Q: The target is a DUF1659 domain-containing protein from Clostridium, with this sequence: MIIDNLKSLSLTIEIENGVNSKGEKIFKKRTFSGIRLDAPYENIYNVADAISEILETETGEFLLNKTISIEKTLDEE

The starting binder is a nanobody, numbered sequentially along its chain: QVQLQESGGGLVQAGGSLRLSCAASGSISDMDVVGWYRQAPGKQREFVAISYKDVELYAGSVKGRFTISRDNAKNTVYLQMNSLEPEDTAVYYCNVAINKEHYWGQGTQVTVSA

Modelled complex:
Amino acid sequence: MIIDNLKSLSLTIEIENGVNSKGEKIFKKRTFSGIRLDAPYENIYNVADAISEILETETGEFLLNKTISIEKTLDEE
Amino acid sequence: QVQLQESGGGLVQAGGSLRLSCAASGSISDMDVVGWYRQAPGKQREFVAISYKDVELYAGSVKGRFTISRDNAKNTVYLQMNSLEPEDTAVYYCNVAINKEHYWGQGTQVTVSA
Repeated sequence: MIIDNLKSLSLTIEIENGVNSKGEKIFKKRTFSGIRLDAPYENIYNVADAISEILETETGEFLLNKTISIEKTLDEE
Repeated sequence: QVQLQESGGGLVQAGGSLRLSCAASGSISDMDVVGWYRQAPGKQREFVAISYKDVELYAGSVKGRFTISRDNAKNTVYLQMNSLEPEDTAVYYCNVAINKEHYWGQGTQVTVSA
């Protein structure tokens, strides 16, 4: 049987960083690593929102980055 | 309205430790977001640490050295700062967000000598 395991969780906040040559907004990314794997998404969102409210620049999306391992179990019956 | 008072700053040698405290005039609950920010001379205010329920985030430059905590019974937020470096020299500000309204303290000076 193949199972997965969440190994890490990080938050990225997109921050406005000017416009490109086509006049489209561009964003830089600020990433915060080491979030507890069992943290509810609501709590992560509220932290991201609080940080965004302090920033002088507008923010874009709040992104979660997950690293997941996959492995084969040997003791499946 | 909540008023915040930071304390615990001072002069410390590199490698030393300090614990900052932030006393709130009103109740702080688990529903409130607490954080620490800092500003060095000539620089913009930067994020240091933030906590909400089971989420704690740190700036990369302080991760592993600083720990945010709170004691809601004492209406106090803490920042434990270990392995201090001269680059940590700044005025440190406490922030509490209650119902999306942010409250700031007046700041406490931390100076780390080589």

A: All structures and outcomes here are model predictions, untested by experiment.

Q: The first candidate carries Asp32Lys in the binder's CDR1 loop and Asp54Thr in CDR2. Asp32 has no steady target contact, while Asp54 rests against the target's Ala39, hydrogen-bonds to Asn43 and lies near the like-charged Asp38. What happens?

A: The pair is predicted to be harmless but no help, so the starting design stays. Lys32 also finds no partner, and Thr54 only grazes the target's Arg36, Ala39, Pro40 and Asn43. Relief from charge repulsion may offset the lost hydrogen bond.

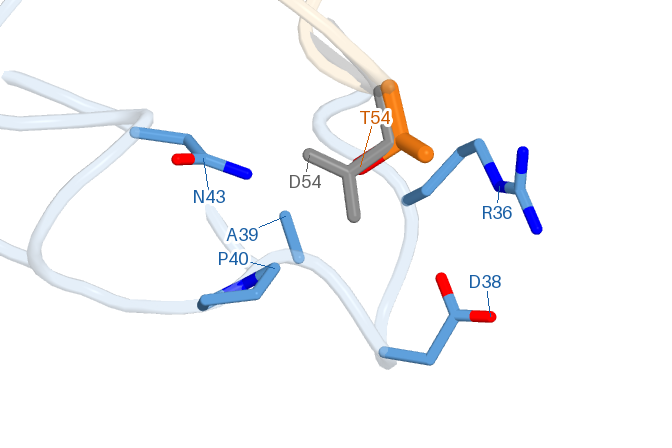
Asp54Thr near the target's Arg36, Asp38 and Asn43, with the old side chain gray, the new one orange and target residues blue. Each close-up shows one of several predicted models, with close polar atoms joined by dashes; some don't hold up in repeat predictions, and the text doesn't count them.

Q: What about Ile50Leu with Tyr52Phe, both in CDR2? Ile50 packs against the target's helical Val47 and Ile51; Tyr52 lies against Asn43, Asn46 and Val47 and hydrogen-bonds to Asn46.

A: This candidate is predicted to bind more weakly and is dropped. Both new side chains keep the same neighbors, but phenylalanine lacks the hydroxyl for that hydrogen bond. Either this loss or leucine's different branching could be responsible.

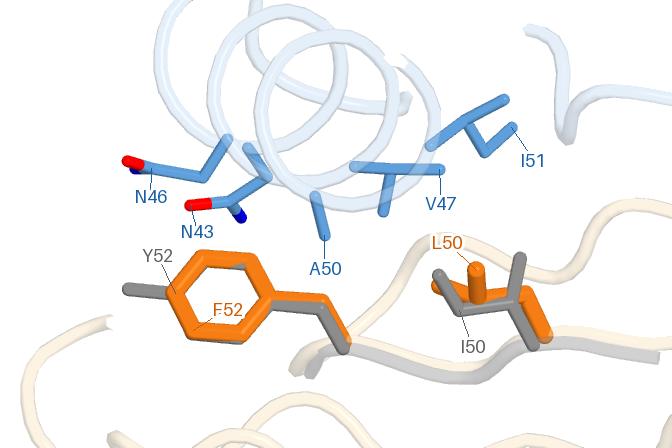
Ile50Leu and Tyr52Phe beside the target's Asn43, Asn46, Val47 and Ile51.

Q: And Ile50Met alone, against the same Val47 and Ile51?

A: It underperforms in silico and is not kept. Methionine reaches both residues, while the binder's contacts around the target's Ser33 rearrange and its Asp54 leaves Ala39. A flexible chain may fill this hydrophobic spot less snugly than isoleucine does.

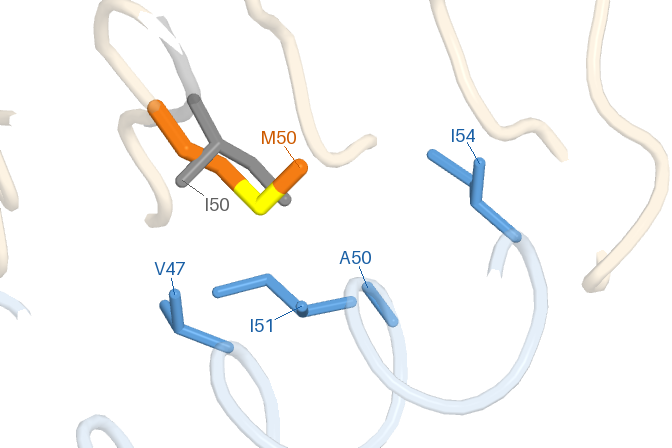
Ile50Met with the target's Val47, Ala50, Ile51 and Ile54.

Q: Asn95, at the base of the binder's CDR3, only brushes the target's Ile54. How does Asn95Gly fare?

A: It is expected to reduce affinity sharply, so Asn95 stays. Glycine makes no steady contact. Although the binder's Arg45 gains a salt bridge to the target's Glu56, its His102 loses hold of Glu53 and Ile54, and its Ile50 leaves Val47. Asn95 probably supports the shape of the binding surface, which flexible glycine may loosen.

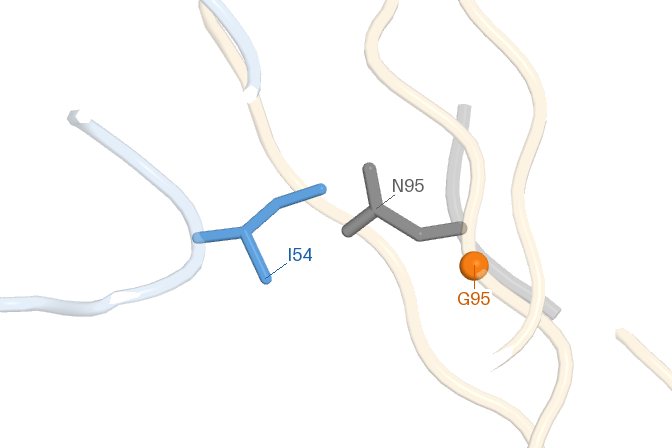
Asn95Gly next to the target's Ile54.

Q: Lys53 in CDR2 leans on the target's Asn43. What does Lys53Thr do?

A: The mutation is predicted to be harmful and is left behind. Threonine trades that packing for a hydrogen bond to Asn43. Lysine's length or its positive charge, near an acidic target, may be worth more.

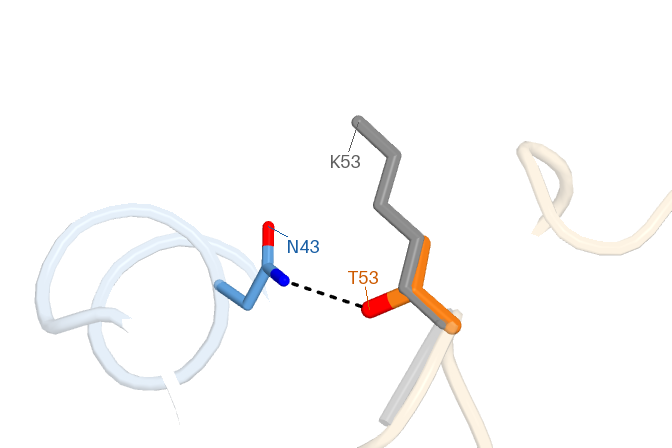
Lys53Thr beside the target's Asn43.

Q: Next comes Met31Ser with Asp54Thr. Met31 in CDR1 has no lasting target contact, and Asp54 sits by the target's Asp38, Ala39 and Asn43. What is the result?

A: Predicted binding is essentially unchanged, and neither mutation is adopted. Ser31 stays clear of the target, while Thr54 settles against its Arg36. This looks like an even exchange of contacts.

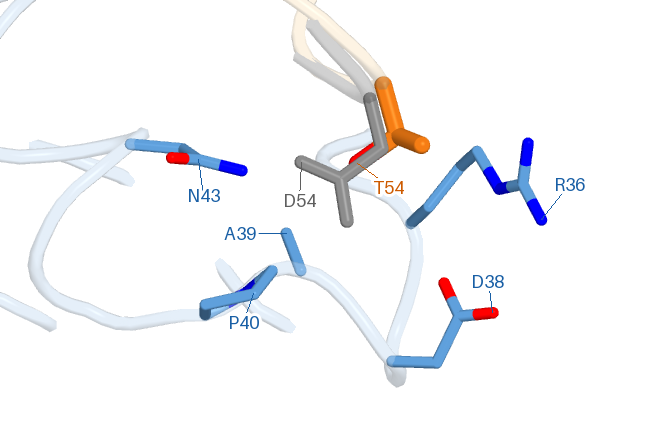
Asp54Thr among the target's Arg36, Asp38, Ala39 and Asn43.

Q: Val33 in CDR1 packs against the target's Ala50, and Asn95 lightly touches Ile54. What about Val33Phe with Asn95His?

A: The candidate underperforms badly in silico and is discarded. No reliable binding arrangement emerges, so new contacts cannot be described. Both replacements are bulkier, and either could crowd the interface.

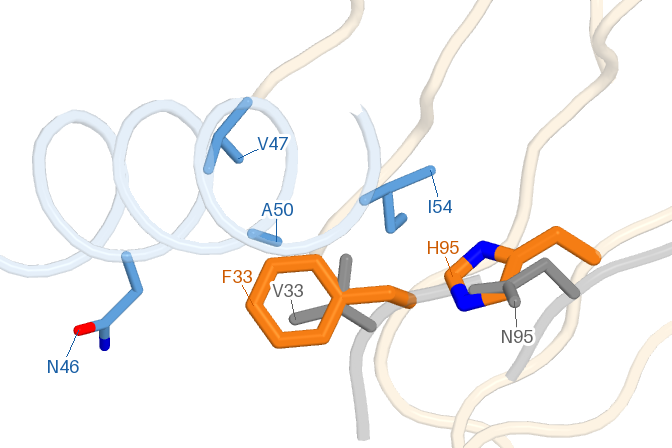
Val33Phe and Asn95His near the target's Val47, Ala50 and Ile54.

Q: Ala97 in CDR3 makes no steady contact with the target. What follows from Ala97Arg?

A: It is expected to enhance affinity, and this becomes the best design so far. Arg97 forms salt bridges with the target's Asp49 and Glu53 and a hydrogen bond with Asn46, which the binder's Tyr52 no longer makes. A long, positive side chain appears to reach an acidic patch on the helix that alanine cannot.

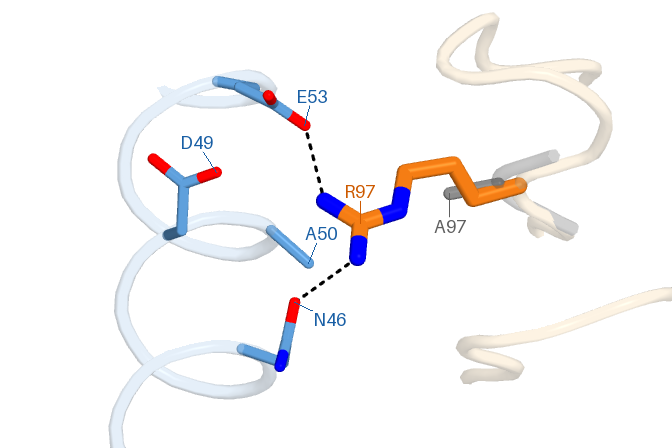
Ala97Arg with the target's Asn46, Asp49 and Glu53.

Q: With Arg97 in place, the next candidate adds Tyr52Leu and Asp54Thr. Tyr52 now rests on the target's Asn43 and Asn46, and Asp54 still contacts Ala39 and Asn43 near Asp38. How does it compare?

A: It is predicted to bind more tightly, and both mutations join the best design so far. Leu52 contacts the target's Asn43 and Val47, and Thr54 meets Arg36. The binder's Phe47 gains contact with Ile51, and Arg97 with Ala50 and the Asn46 backbone, while Lys53 eases off Asn43. With tyrosine's hydrogen bond already gone, leucine may suit the hydrophobic Val47 better. Asp54Thr appeared in neutral pairs earlier, but neither mutation is isolated here.

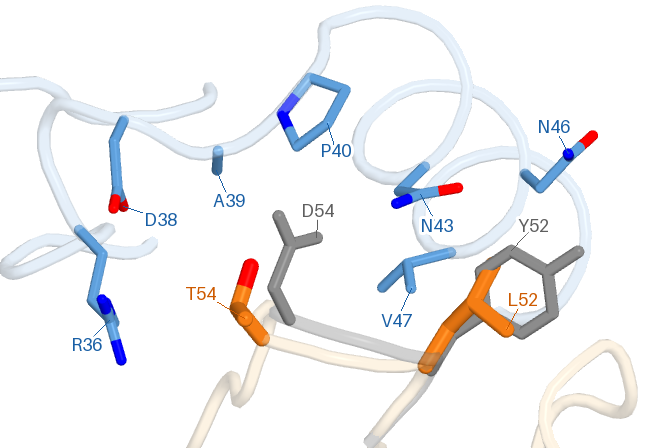
Tyr52Leu and Asp54Thr near the target's Arg36, Asp38, Asn43 and Val47.

Q: What about Val33Leu alone, where the binder's valine meets the target's Ala50?

A: This is predicted to be very harmful, and Val33 stays. The complex has no dependable modelled arrangement. Valine probably fits closely against the helix, leaving no room for an extra carbon, which would also fit the Val33Phe result.

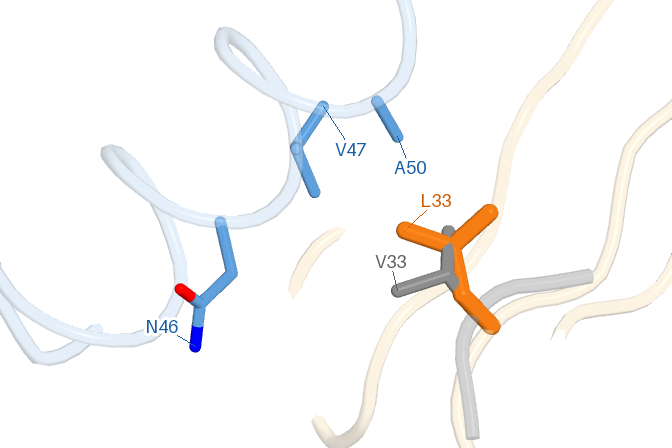
Val33Leu by the target's Asn46, Val47 and Ala50.

Q: Suppose Val33Leu, facing that Ala50, comes with Glu101Val in CDR3, where the glutamate has no steady target partner?

A: Affinity is expected to fall steeply, and the pair is set aside. The binder again lacks a well-defined placement. Leu33 alone has that effect, so little can be learned about Val101.

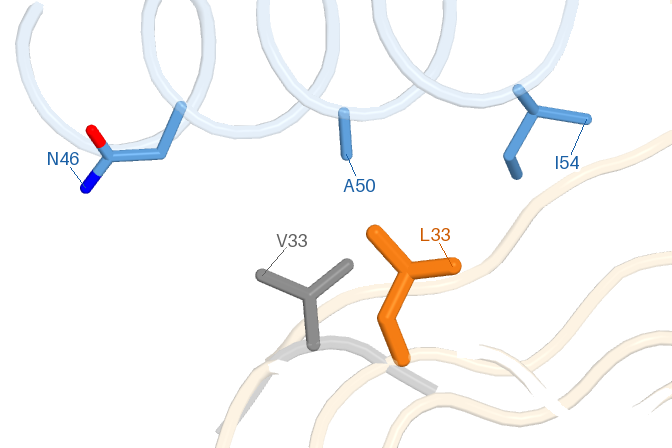
Val33Leu near the target's Asn46, Ala50 and Ile54.

Q: And Val33Leu with Ile50Tyr, changing the binder's contacts with the target's Ala50 and with Val47 and Ile51, respectively?

A: That candidate is predicted to bind far more weakly and is not retained. Its position on the target is uncertain, and Leu33 probably masks whatever the tyrosine does.

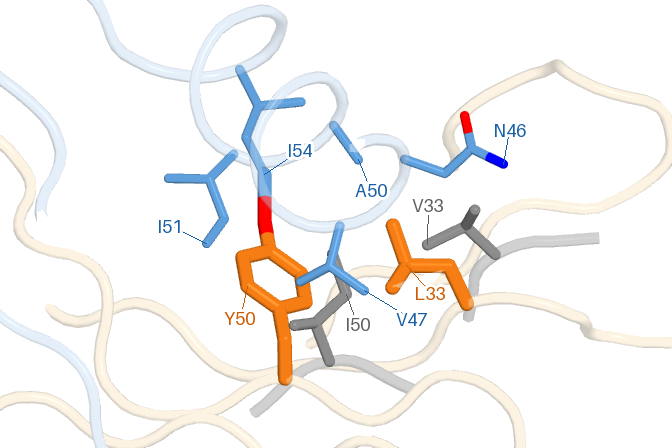
Val33Leu and Ile50Tyr beside the target's Val47, Ala50 and Ile51.

Q: Another candidate pairs Val33Leu, opposite the target's Ala50, with Leu52Tyr, where leucine touches Asn43 and Val47. What then?

A: It underperforms heavily in silico, leaving the best design so far unchanged. No convincing complex forms, so restoring the original tyrosine does not seem to make room for Leu33.

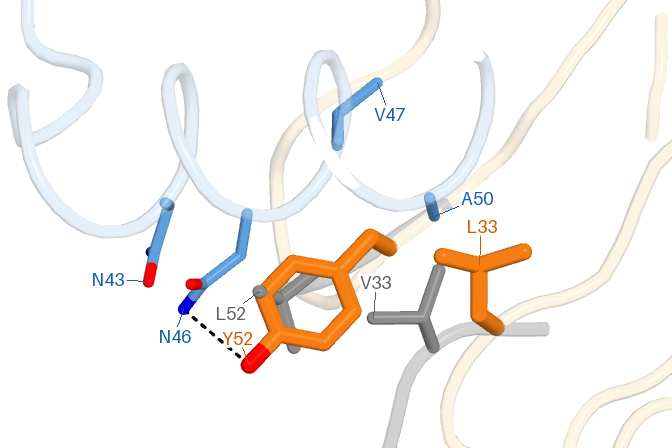
Val33Leu and Leu52Tyr with the target's Asn43, Val47 and Ala50.

Q: Ala59 in CDR2 just skims Arg30, on a strand of the target. What does Ala59Asp do?

A: It is predicted to be neutral and is not carried forward. Asp59 forms a salt bridge with Arg30, and the binder's Phe47 also touches that arginine. An ion pair at the rim may barely repay the cost of shedding water.

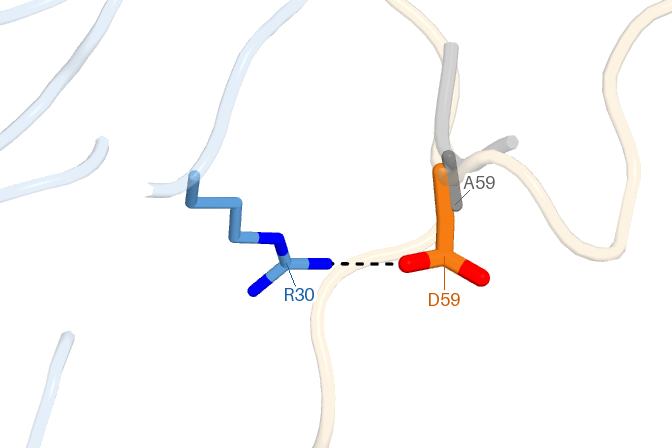
Ala59Asp beside the target's Arg30.

Q: How about Lys53Ser with Leu57Arg in CDR2? Lys53 now barely reaches the target's Asn43, while Leu57 nestles among Phe32, Ile35 and Val47.

A: The pair is expected to reduce affinity greatly and is rejected. No trustworthy pose is found. Pushing a charged arginine into that hydrophobic cluster is the likelier cause, though Lys53Thr also underperformed, so the serine may contribute.

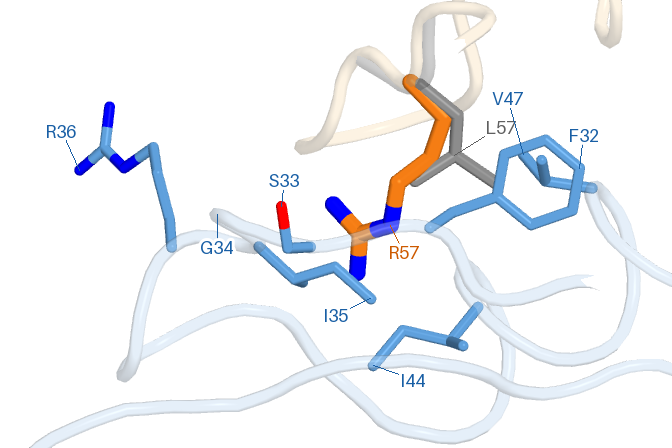
Leu57Arg laid onto the earlier design's pose, near the target's Phe32, Ile35 and Val47.

Q: What happens with Ile50Tyr and Glu101Val together? Ile50 contacts the target's Val47 and Ile51, and Glu101 has no steady contact.

A: This candidate outperforms the best design so far in silico, and both mutations are kept. Tyr50 covers the target's Ala50 as well as Val47 and Ile51. The binder's Val33 gains contact with Val47, while Arg97 loses its bond to the Asn46 backbone. A broad, rigid ring may cover this patch better than isoleucine, leucine or methionine. Val101 has no steady partner, but removing a negative charge near an acidic helix could also help, so the credit cannot be assigned.

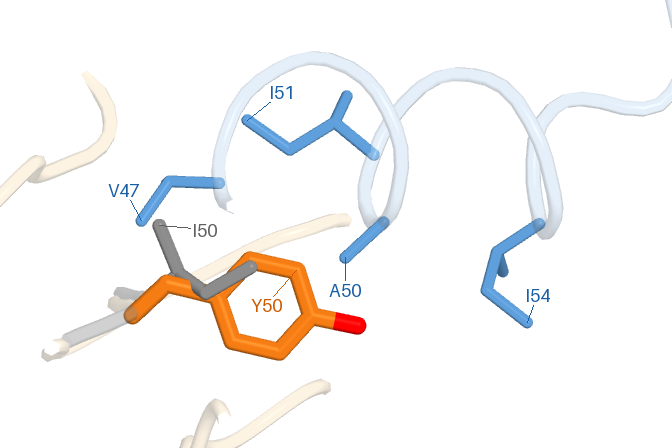
Ile50Tyr against the target's Val47, Ala50, Ile51 and Ile54.

Q: Which design is best overall?

A: That last candidate, carrying Ile50Tyr, Tyr52Leu, Asp54Thr, Ala97Arg and Glu101Val. It is predicted to bind much more tightly than the start, with a confidently modelled interface. Its sequence is: QVQLQESGGGLVQAGGSLRLSCAASGSISDMDVVGWYRQAPGKQREFVAYSLKTVELYAGSVKGRFTISRDNAKNTVYLQMNSLEPEDTAVYYCNVRINKVHYWGQGTQVTVSA

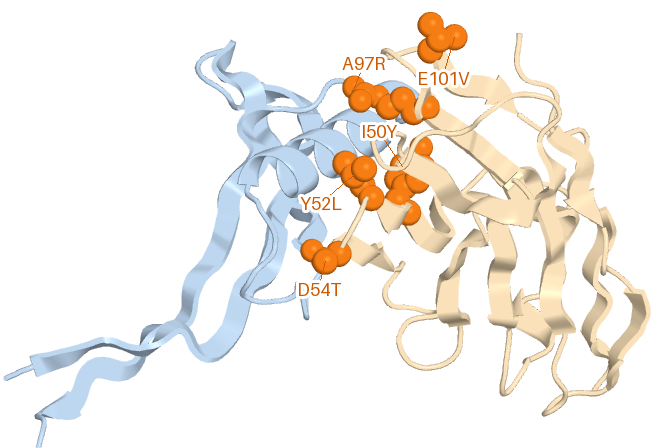
The final complex, with the target pale blue, the binder pale orange and side chains that differ from the start as orange spheres.

Q: What does this target want from a binder?

A: The predictions favor hydrophobic coverage of the target's helical Val47, Ala50, Ile51 and Ile54 and the adjoining Phe32 and Ile35. The binder supplies this through a compact Val33, aromatic Tyr37, Phe47, Tyr50 and Trp104, and aliphatic Leu52, Val55 and Leu57. They also favor long, positive side chains facing the target's Asp49 and Glu53, as the binder's Arg97 and Lys100 do, with His102 hydrogen-bonding to Glu53. Neutral threonine suits binder position 54, near the target's Asp38.

In the binder, the predictions argue against enlarging Val33, putting glycine at 95 or methionine at 50, shortening Lys53 and, less certainly, placing a charge at 57. An added salt bridge to the target's Arg30 brings no predicted gain.